An aspartate on a β-strand, flanked in sequence by a tyrosine and a histidine, marked the binding site on the target, a phosphoesterase from Eubacteriales. The binder was a nanobody. All structures and outcomes here were computed rather than measured, so every statement about binding is a prediction drawn from a modelled interface.

Target sequence: MLRIIVMSDSHKNFDNVLKIVEKHNDADLFLHLGDGEHDFEDVMALYPDKNYDHVCGNCDFYSLAPAFNLIKADGKRIFFTHGHIYHVKFGIKELLYAAQGRGADIVLYGHTHNSYIEYIDGMHVVNPGSCSGMGGSATYAIIDITKAGVVPIIVKL

Starting nanobody: QLQLVETGGGLVKPGGSLRLSCVVSGFTVRDYGMAWVRQAPGKELEWVSTIHARFDIIYYEDSVRGRFTISTDNAKNTLYLQMSSLKPEDTAVYYCARILGTGRSVDRDDGPWGQGTQVTVSS

Co-folded model of the target and the binder:
Amino acid sequence: MLRIIVMSDSHKNFDNVLKIVEKHNDADLFLHLGDGEHDFEDVMALYPDKNYDHVCGNCDFYSLAPAFNLIKADGKRIFFTHGHIYHVKFGIKELLYAAQGRGADIVLYGHTHNSYIEYIDGMHVVNPGSCSGMGGSATYAIIDITKAGVVPIIVKL
Amino acid sequence: QLQLVETGGGLVKPGGSLRLSCVVSGFTVRDYGMAWVRQAPGKELEWVSTIHARFDIIYYEDSVRGRFTISTDNAKNTLYLQMSSLKPEDTAVYYCARILGTGRSVDRDDGPWGQGTQVTVSS
């Protein structure tokens, strides 16, 4: 089993990013989907021995991180993005088209601050929601890759 | 016994290219974070690039982004650094290392290290 922790839109809430990483100390990979690059980088500096990746959001000014990325874990292709470049606030059709063209098994996006899980066209589509706590609820996602398949869940902080 | 052996350095003119190789024995390159690090004359070690082949995670230091490409050949248990558009400021001894996690800096607890290979960019 391989465990991936997915968070997004931390919006200067370093403490919540830190809580997530410390709670899941033995997770295999930590992903941040944008709008909180400095929060994530500060936690990476505290725990440099963990595996991380991230993409930039629309609020991550002057970021050197890409707007999307494609990685592989235990034979699953993971396409992840903040989603602003695919206009995800107006629907996910552009996002799904881009991910499907890259052979994604798992599609991760943020930006909407709304948690979401669905299986569409052979892809697990997941939005972890916002871990910032603005609006009263902070969430993130756990994605377990098992021999039986991919198991995404949304976790409330 | 863990061993990393760098080759492929040499003298090259500005704008030229070199490919560095790091042949690894004693552990599987795919399963760990691997890095290239360099030391210019009279300077401290500088992190250049990281790859974790299990996850296809790759990072580059800002000054080499777009010019250098890190990769692995898992069948040969070998790490590569393809360098292009070389500049005099790229002159250094280049080392490969196994690193902790997917780090983007030089860490004292990183290792094992190779012996290094000299790259000299000069007209």

Residues are numbered sequentially along each chain, without an antibody numbering scheme. That aspartate, target D53, formed a hydrogen bond with Y59 in the nanobody's CDR2. In the same loop, F55 lay against target L2, D28, L29 and N51 and made a backbone hydrogen bond with K72, while binder D56 also rested on that lysine. In CDR3, T102 hydrogen-bonded to the backbone of target Y52. Each design was built on, and compared with, the best one so far, called the parent.

## Design 1: H52S

With H52S in CDR2, the modelled interface deteriorated, and the parent was kept. The histidine had only grazed target N51, and the serine variant could not be placed reliably. The ring may have helped shape the loop, but so slight a contact does not explain the result.

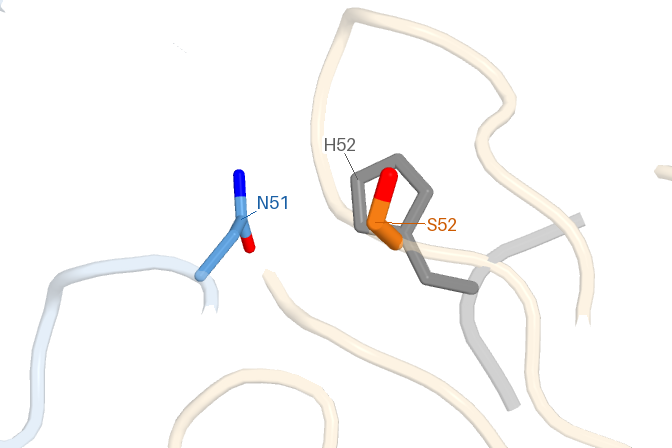
H52S beside target N51, with the old side chain in gray, the new one in orange and the target in blue. Each close-up shows one of several predicted models, with close polar atoms joined by dashes; the description keeps to bonds found in a majority of the models.

## Design 2: G101F

G101F in CDR3 was predicted to destabilize the complex and was dropped. The glycine had brushed the target stretch from P48 to N51. No dependable pose emerged for the variant; a large ring may have hindered the loop's close approach.

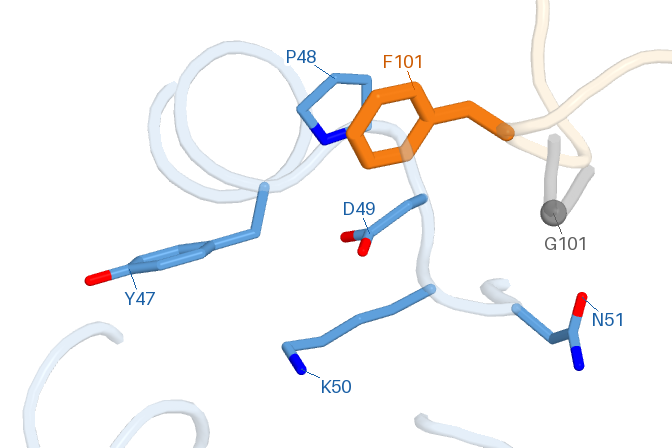
G101F laid onto the parent's pose, near target Y47 through N51.

## Design 3: R54E/G101D/R104N

The modelled interface deteriorated when R54E in CDR2 joined G101D/R104N in CDR3, so the parent stayed. All three original residues had touched the target only lightly, and the variant's placement was uncertain. New acids near target D74 and D49 could have been repelled, though no single substitution can be blamed.

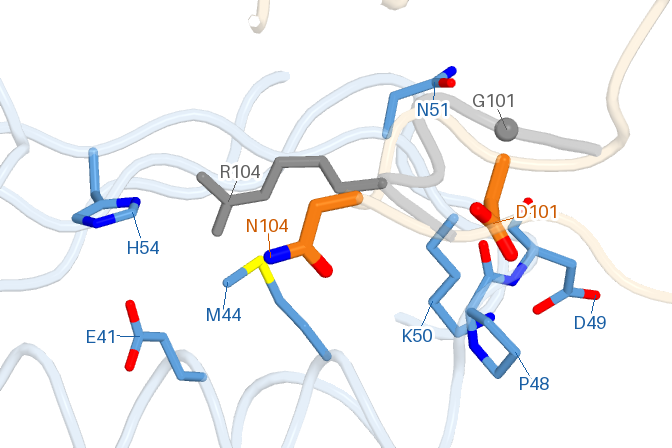
G101D and R104N laid onto the parent's pose, with target M44, P48, D49 and H54 among their neighbours.

## Design 4: T102S

T102S in CDR3 was predicted to destabilize the complex and was not retained. The threonine had hydrogen-bonded to the backbone of target Y52. Serine kept the hydroxyl yet gave no reliable pose, suggesting that threonine's methyl branch had helped orient the side chain or loop.

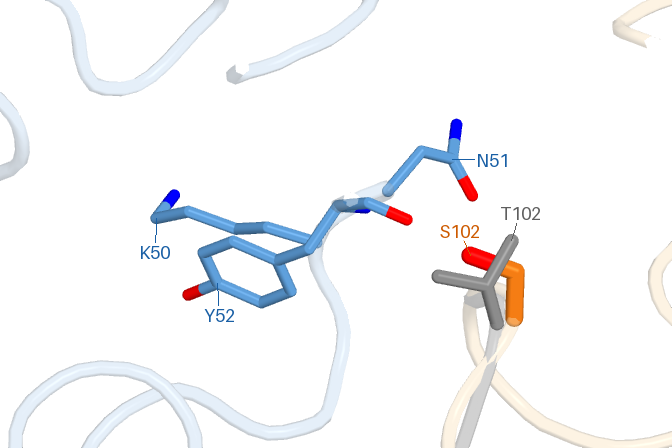
T102S laid onto the parent's pose, beside target K50, N51 and Y52.

## Design 5: G103L

G103L in CDR3 improved the modelled interface greatly, and this design became the parent. The glycine had made no steady contact, and leucine itself only skimmed target Y52. Elsewhere, however, binder H52, R54 and Y59 gained packing against target N51, D28 and D53, respectively, while binder T102 lost its bond to target Y52. Replacing a flexible glycine probably changed how the whole nanobody sat.

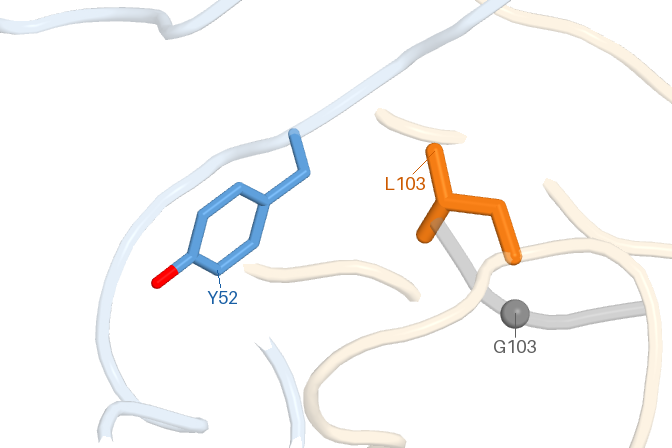
G103L near target Y52, with the earlier binder laid onto the new pose.

## Design 6: Y59Q/L100I/G101F

Y59Q/L100I/G101F, spanning CDR2 and CDR3, was predicted to destabilize the complex severely and was discarded. In the parent, Y59 hydrogen-bonded to target D53 and N69. Binder L100 leaned on target P48, and binder G101 made a backbone-to-backbone hydrogen bond with that proline. The variant had no trustworthy pose, and the three effects could not be separated.

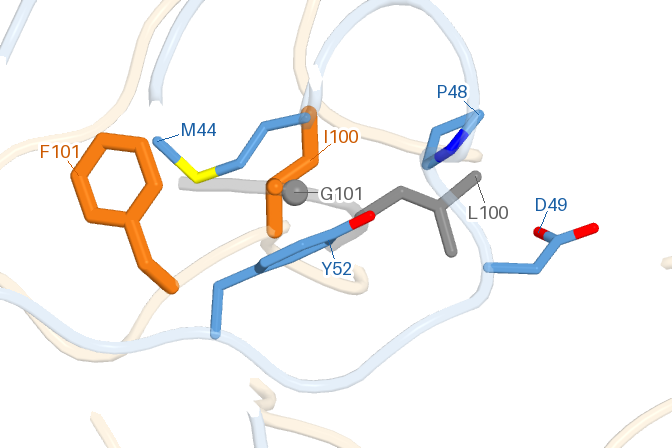
L100I and G101F near target M44, P48, D49 and Y52.

## Design 7: I57Q/L100F/G101D

Under I57Q/L100F/G101D, the modelled interface deteriorated sharply, leaving the parent in place. I57 in CDR2 had packed against target D53 and I71, while binder L100 and G101 held target P48. The variant could not be positioned with confidence, perhaps because both patches were disturbed together.

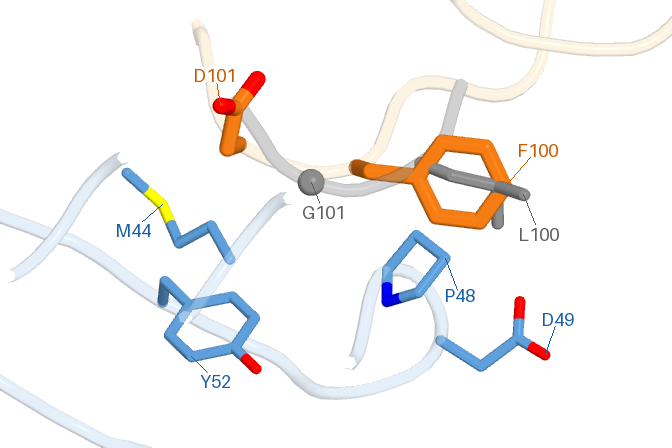
L100F and G101D near target M44, P48, D49 and Y52.

## Design 8: Y59V

Y59V alone in CDR2 was predicted to destabilize the complex greatly, so tyrosine stayed. It had combined hydrogen bonds to target D53 and N69 with packing on D53 and P66. The valine variant found no convincing pose, plausibly because a short aliphatic side chain offers neither the reach nor the hydroxyl.

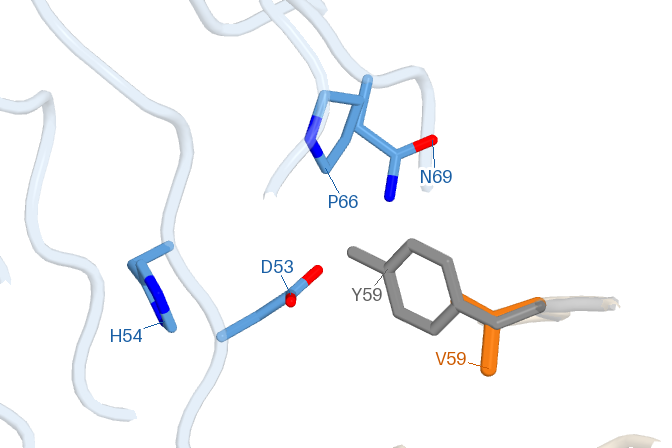
Y59V laid onto the parent's pose, facing target D53, H54, P66 and N69.

## Design 9: T102N

The modelled interface improved with T102N in CDR3, which was carried forward. Threonine by now only brushed target M44, whereas asparagine hydrogen-bonded to target E41. An amide reaches farther than threonine's hydroxyl and donates readily to a carboxylate, which probably accounted for the gain.

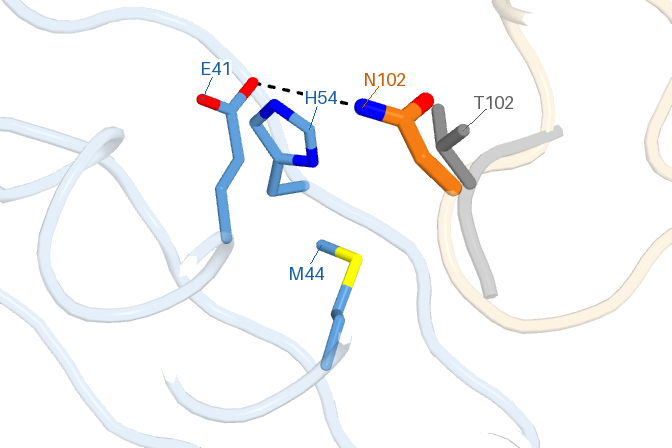
T102N with target E41, M44 and H54.

## Design 10: R104V

R104V in CDR3 left the modelled interface essentially unchanged, and the parent was retained. Arginine had hydrogen-bonded to the backbone of target L64 and rested on A65; valine packed against target H54 and A65. Either the bond contributed little or the new packing offset its loss.

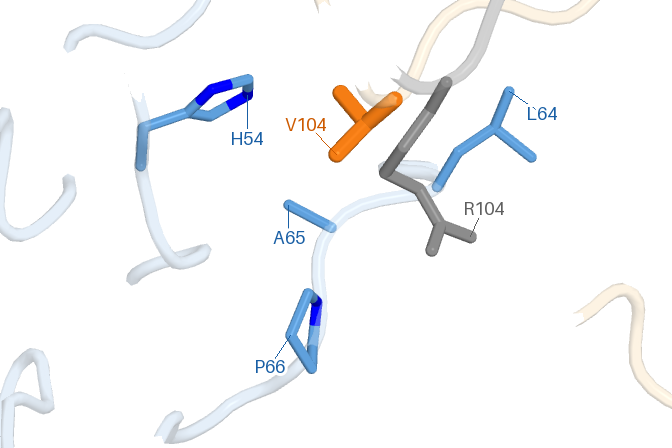
R104V with target H54, L64, A65 and P66.

## Design 11: L103P

L103P in CDR3 was predicted to destabilize the complex, and leucine remained. Proline pressed against target Y52 and D53, where leucine had scarcely reached Y52, so the contacts did not explain the decline. Proline restricts the backbone and lacks an amide hydrogen, either of which might have suited this loop poorly.

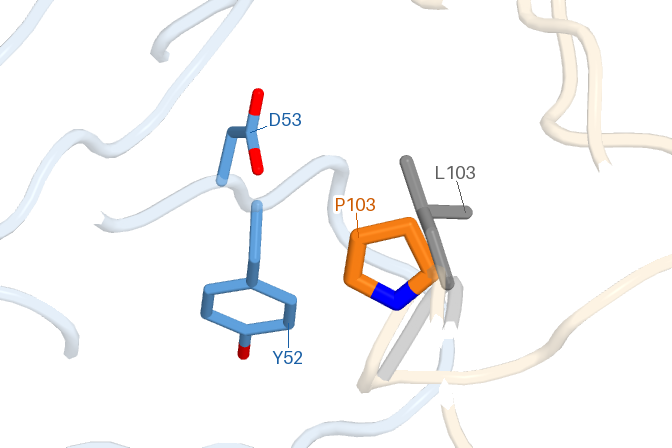
L103P beside target Y52 and D53.

## Design 12: R104Y

After R104Y in CDR3, the modelled interface deteriorated, and the substitution was set aside. Tyrosine traded arginine's bond to target L64 for hydrogen bonds to target D53 and the H54 backbone, and lay against H54, L64, A65 and P66. Binder D56 also gained packing on target K72. The richer contacts did not account for the outcome; accommodating the ring may have carried a cost.

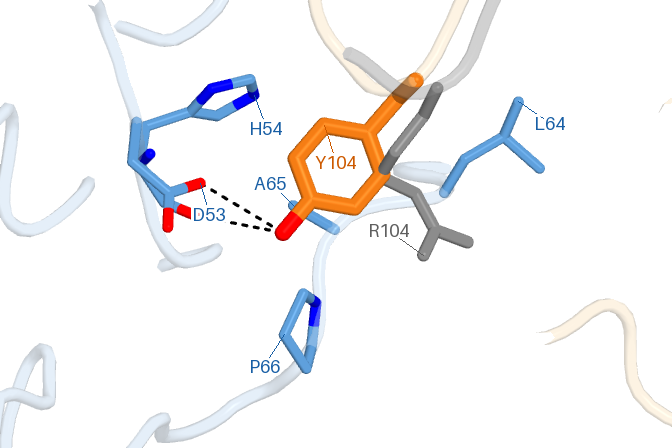
R104Y among target D53, H54, L64, A65 and P66.

## Design 13: D56E/G101F/R104H

D56E in CDR2 with G101F/R104H in CDR3 was predicted to destabilize the complex strongly, and the parent stood. Glutamate packed on target K72, which aspartate had only grazed, and histidine made the same contacts as the preceding tyrosine. Phenylalanine covered target M44, A45, P48 and Y52 but lacked glycine's backbone bond to P48. That loss was a plausible cause, although this design did not isolate it.

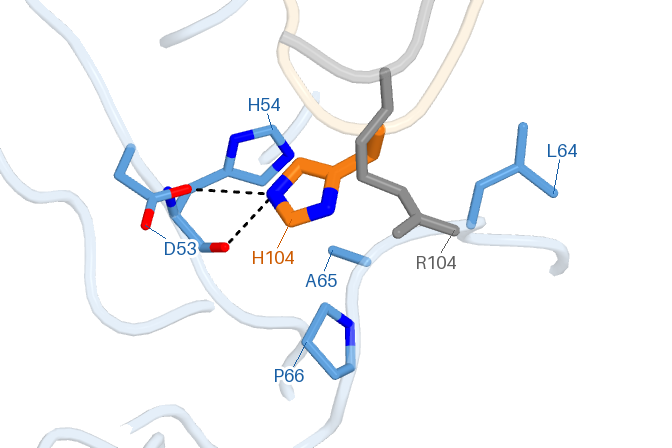
R104H among target D53, H54, L64, A65 and P66.

## Design 14: I57V/Y59F/L100F

The modelled interface deteriorated greatly with I57V/Y59F/L100F, and none was kept. In CDR2, valine shortened the side chain that had met target D53 and I71, and phenylalanine removed the hydroxyl suited to bonding with target D53 and N69. In CDR3, a ring replaced the leucine on target P48. Without a credible pose, each change's share remained unknown.

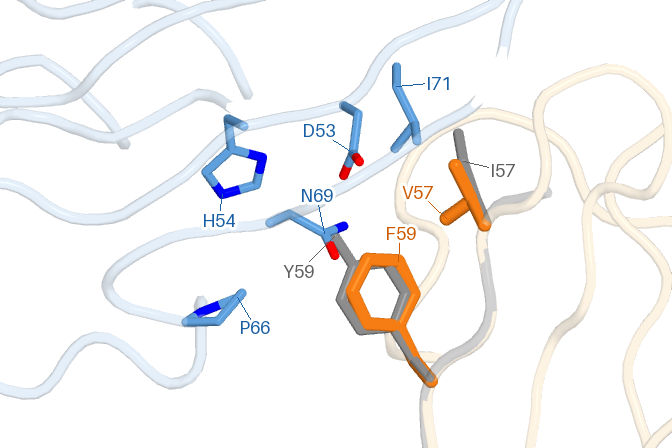
I57V and Y59F laid onto the parent's pose, near target D53, P66, N69 and I71.

## Design 15: G101I

G101I in CDR3 was predicted to destabilize the complex severely, so glycine stayed. Isoleucine reached target M44, but the backbone hydrogen bond to target P48 disappeared. This single substitution suggested that glycine's small size or backbone freedom allowed the two main chains to meet.

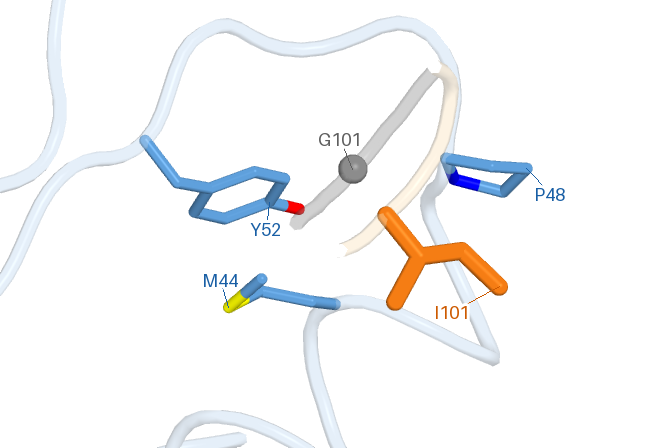
G101I with target M44, P48 and Y52.

## Design 16: L100K/G101R/N102T

With L100K/G101R/N102T in CDR3, the modelled interface deteriorated, and the parent was kept. Lysine preserved leucine's packing on target P48. Arginine lay along target M44, A45 and P48 without glycine's backbone bond, and the return to threonine gave up the bond to target E41. Either loss could have contributed.

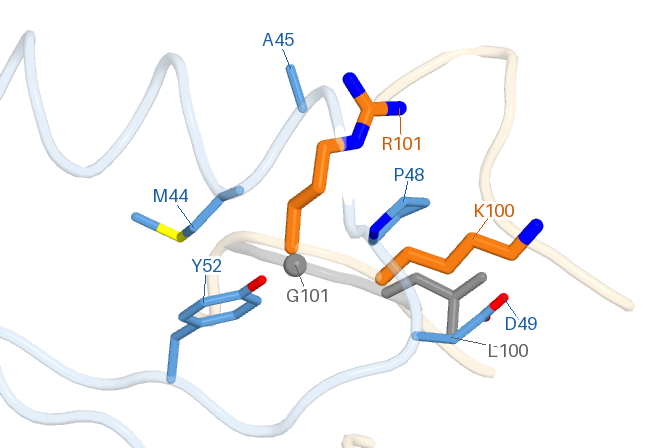
L100K and G101R near target M44, A45, P48, D49 and Y52.

## Design 17: R54W

R54W in CDR2 was predicted to destabilize the complex and was dropped. Arginine had both packed against target D28 and formed a salt bridge with it. Tryptophan kept the packing and extended it to target L2, but this apparently did not repay the lost charge pairing.

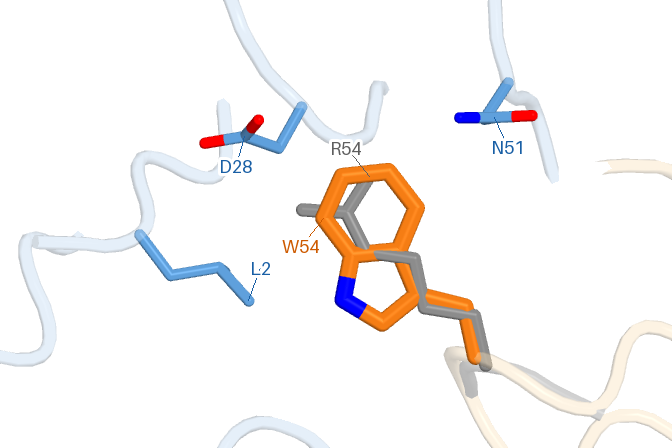
R54W with target L2, D28 and N51.

## Design 18: G33R/L100R/N102H

G33R/L100R/N102H was predicted to stabilize the complex, and all three were adopted. In CDR1, where glycine had made no steady contact, R33 hydrogen-bonded to the backbone of target K50. In CDR3, R100 maintained the packing on target P48 and added a salt bridge to D49. Binder H102 gave up the bond to target E41 and found no steady partner, while binder L103 settled onto target M44. The arginines may have outweighed that loss, but neither was tested alone.

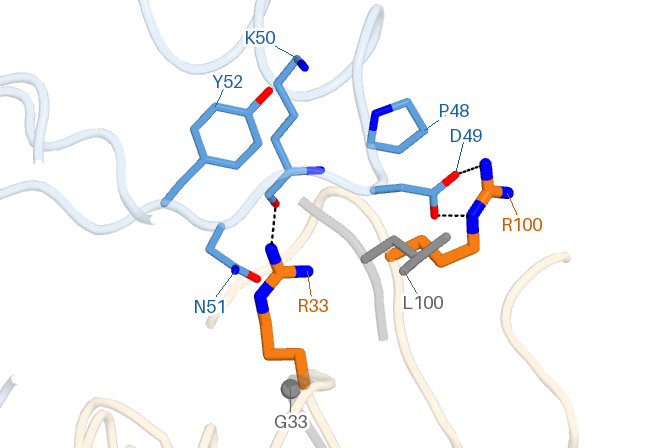
G33R and L100R beside target P48 through Y52.

## What the predictions favor

Design 18 was the best overall. It differed from the start by G33R/L100R/T102H/G103L, and its modelled interface was greatly improved and confidently placed.

Final nanobody: QLQLVETGGGLVKPGGSLRLSCVVSGFTVRDYRMAWVRQAPGKELEWVSTIHARFDIIYYEDSVRGRFTISTDNAKNTLYLQMSSLKPEDTAVYYCARIRGHLRSVDRDDGPWGQGTQVTVSS

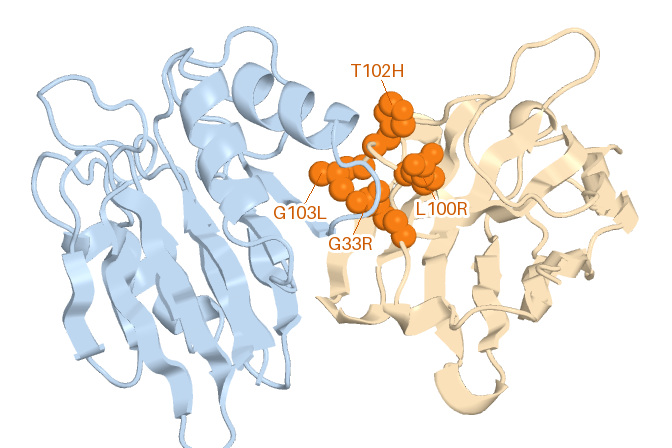
The whole final complex, with the target in pale blue, the binder in pale orange and the side chains that differ from the start as orange spheres.

In CDR2, the predictions favor a tyrosine at 59 to bond with target D53 and N69, and a positive side chain at 54 opposite target D28. Binder H52 bonded to target N51, the aromatic F55 sat against target L2, L29 and A73, and the aliphatic I57 met target I71. These appear worth preserving, although F55 was never varied and I57 never alone.

In CDR3, they favor glycine at 101 for the backbone bond to target P48, and leucine at 103 near target M44. Arginines at binder 100 and at 33 in CDR1 appear to suit the target's P48 to K50 loop, with support from one combined design only. Binder position 102 benefited from asparagine, though the best design did without its hydrogen bond, and 104 accepted arginine or valine.

On the binder, the predictions argue against any side chain at 101, proline at 103, an aromatic ring at 54 or 104, and shrinking H52 or Y59. Extra packing was no guarantee of a better modelled interface, especially when it replaced a salt bridge or the main-chain bond to target P48.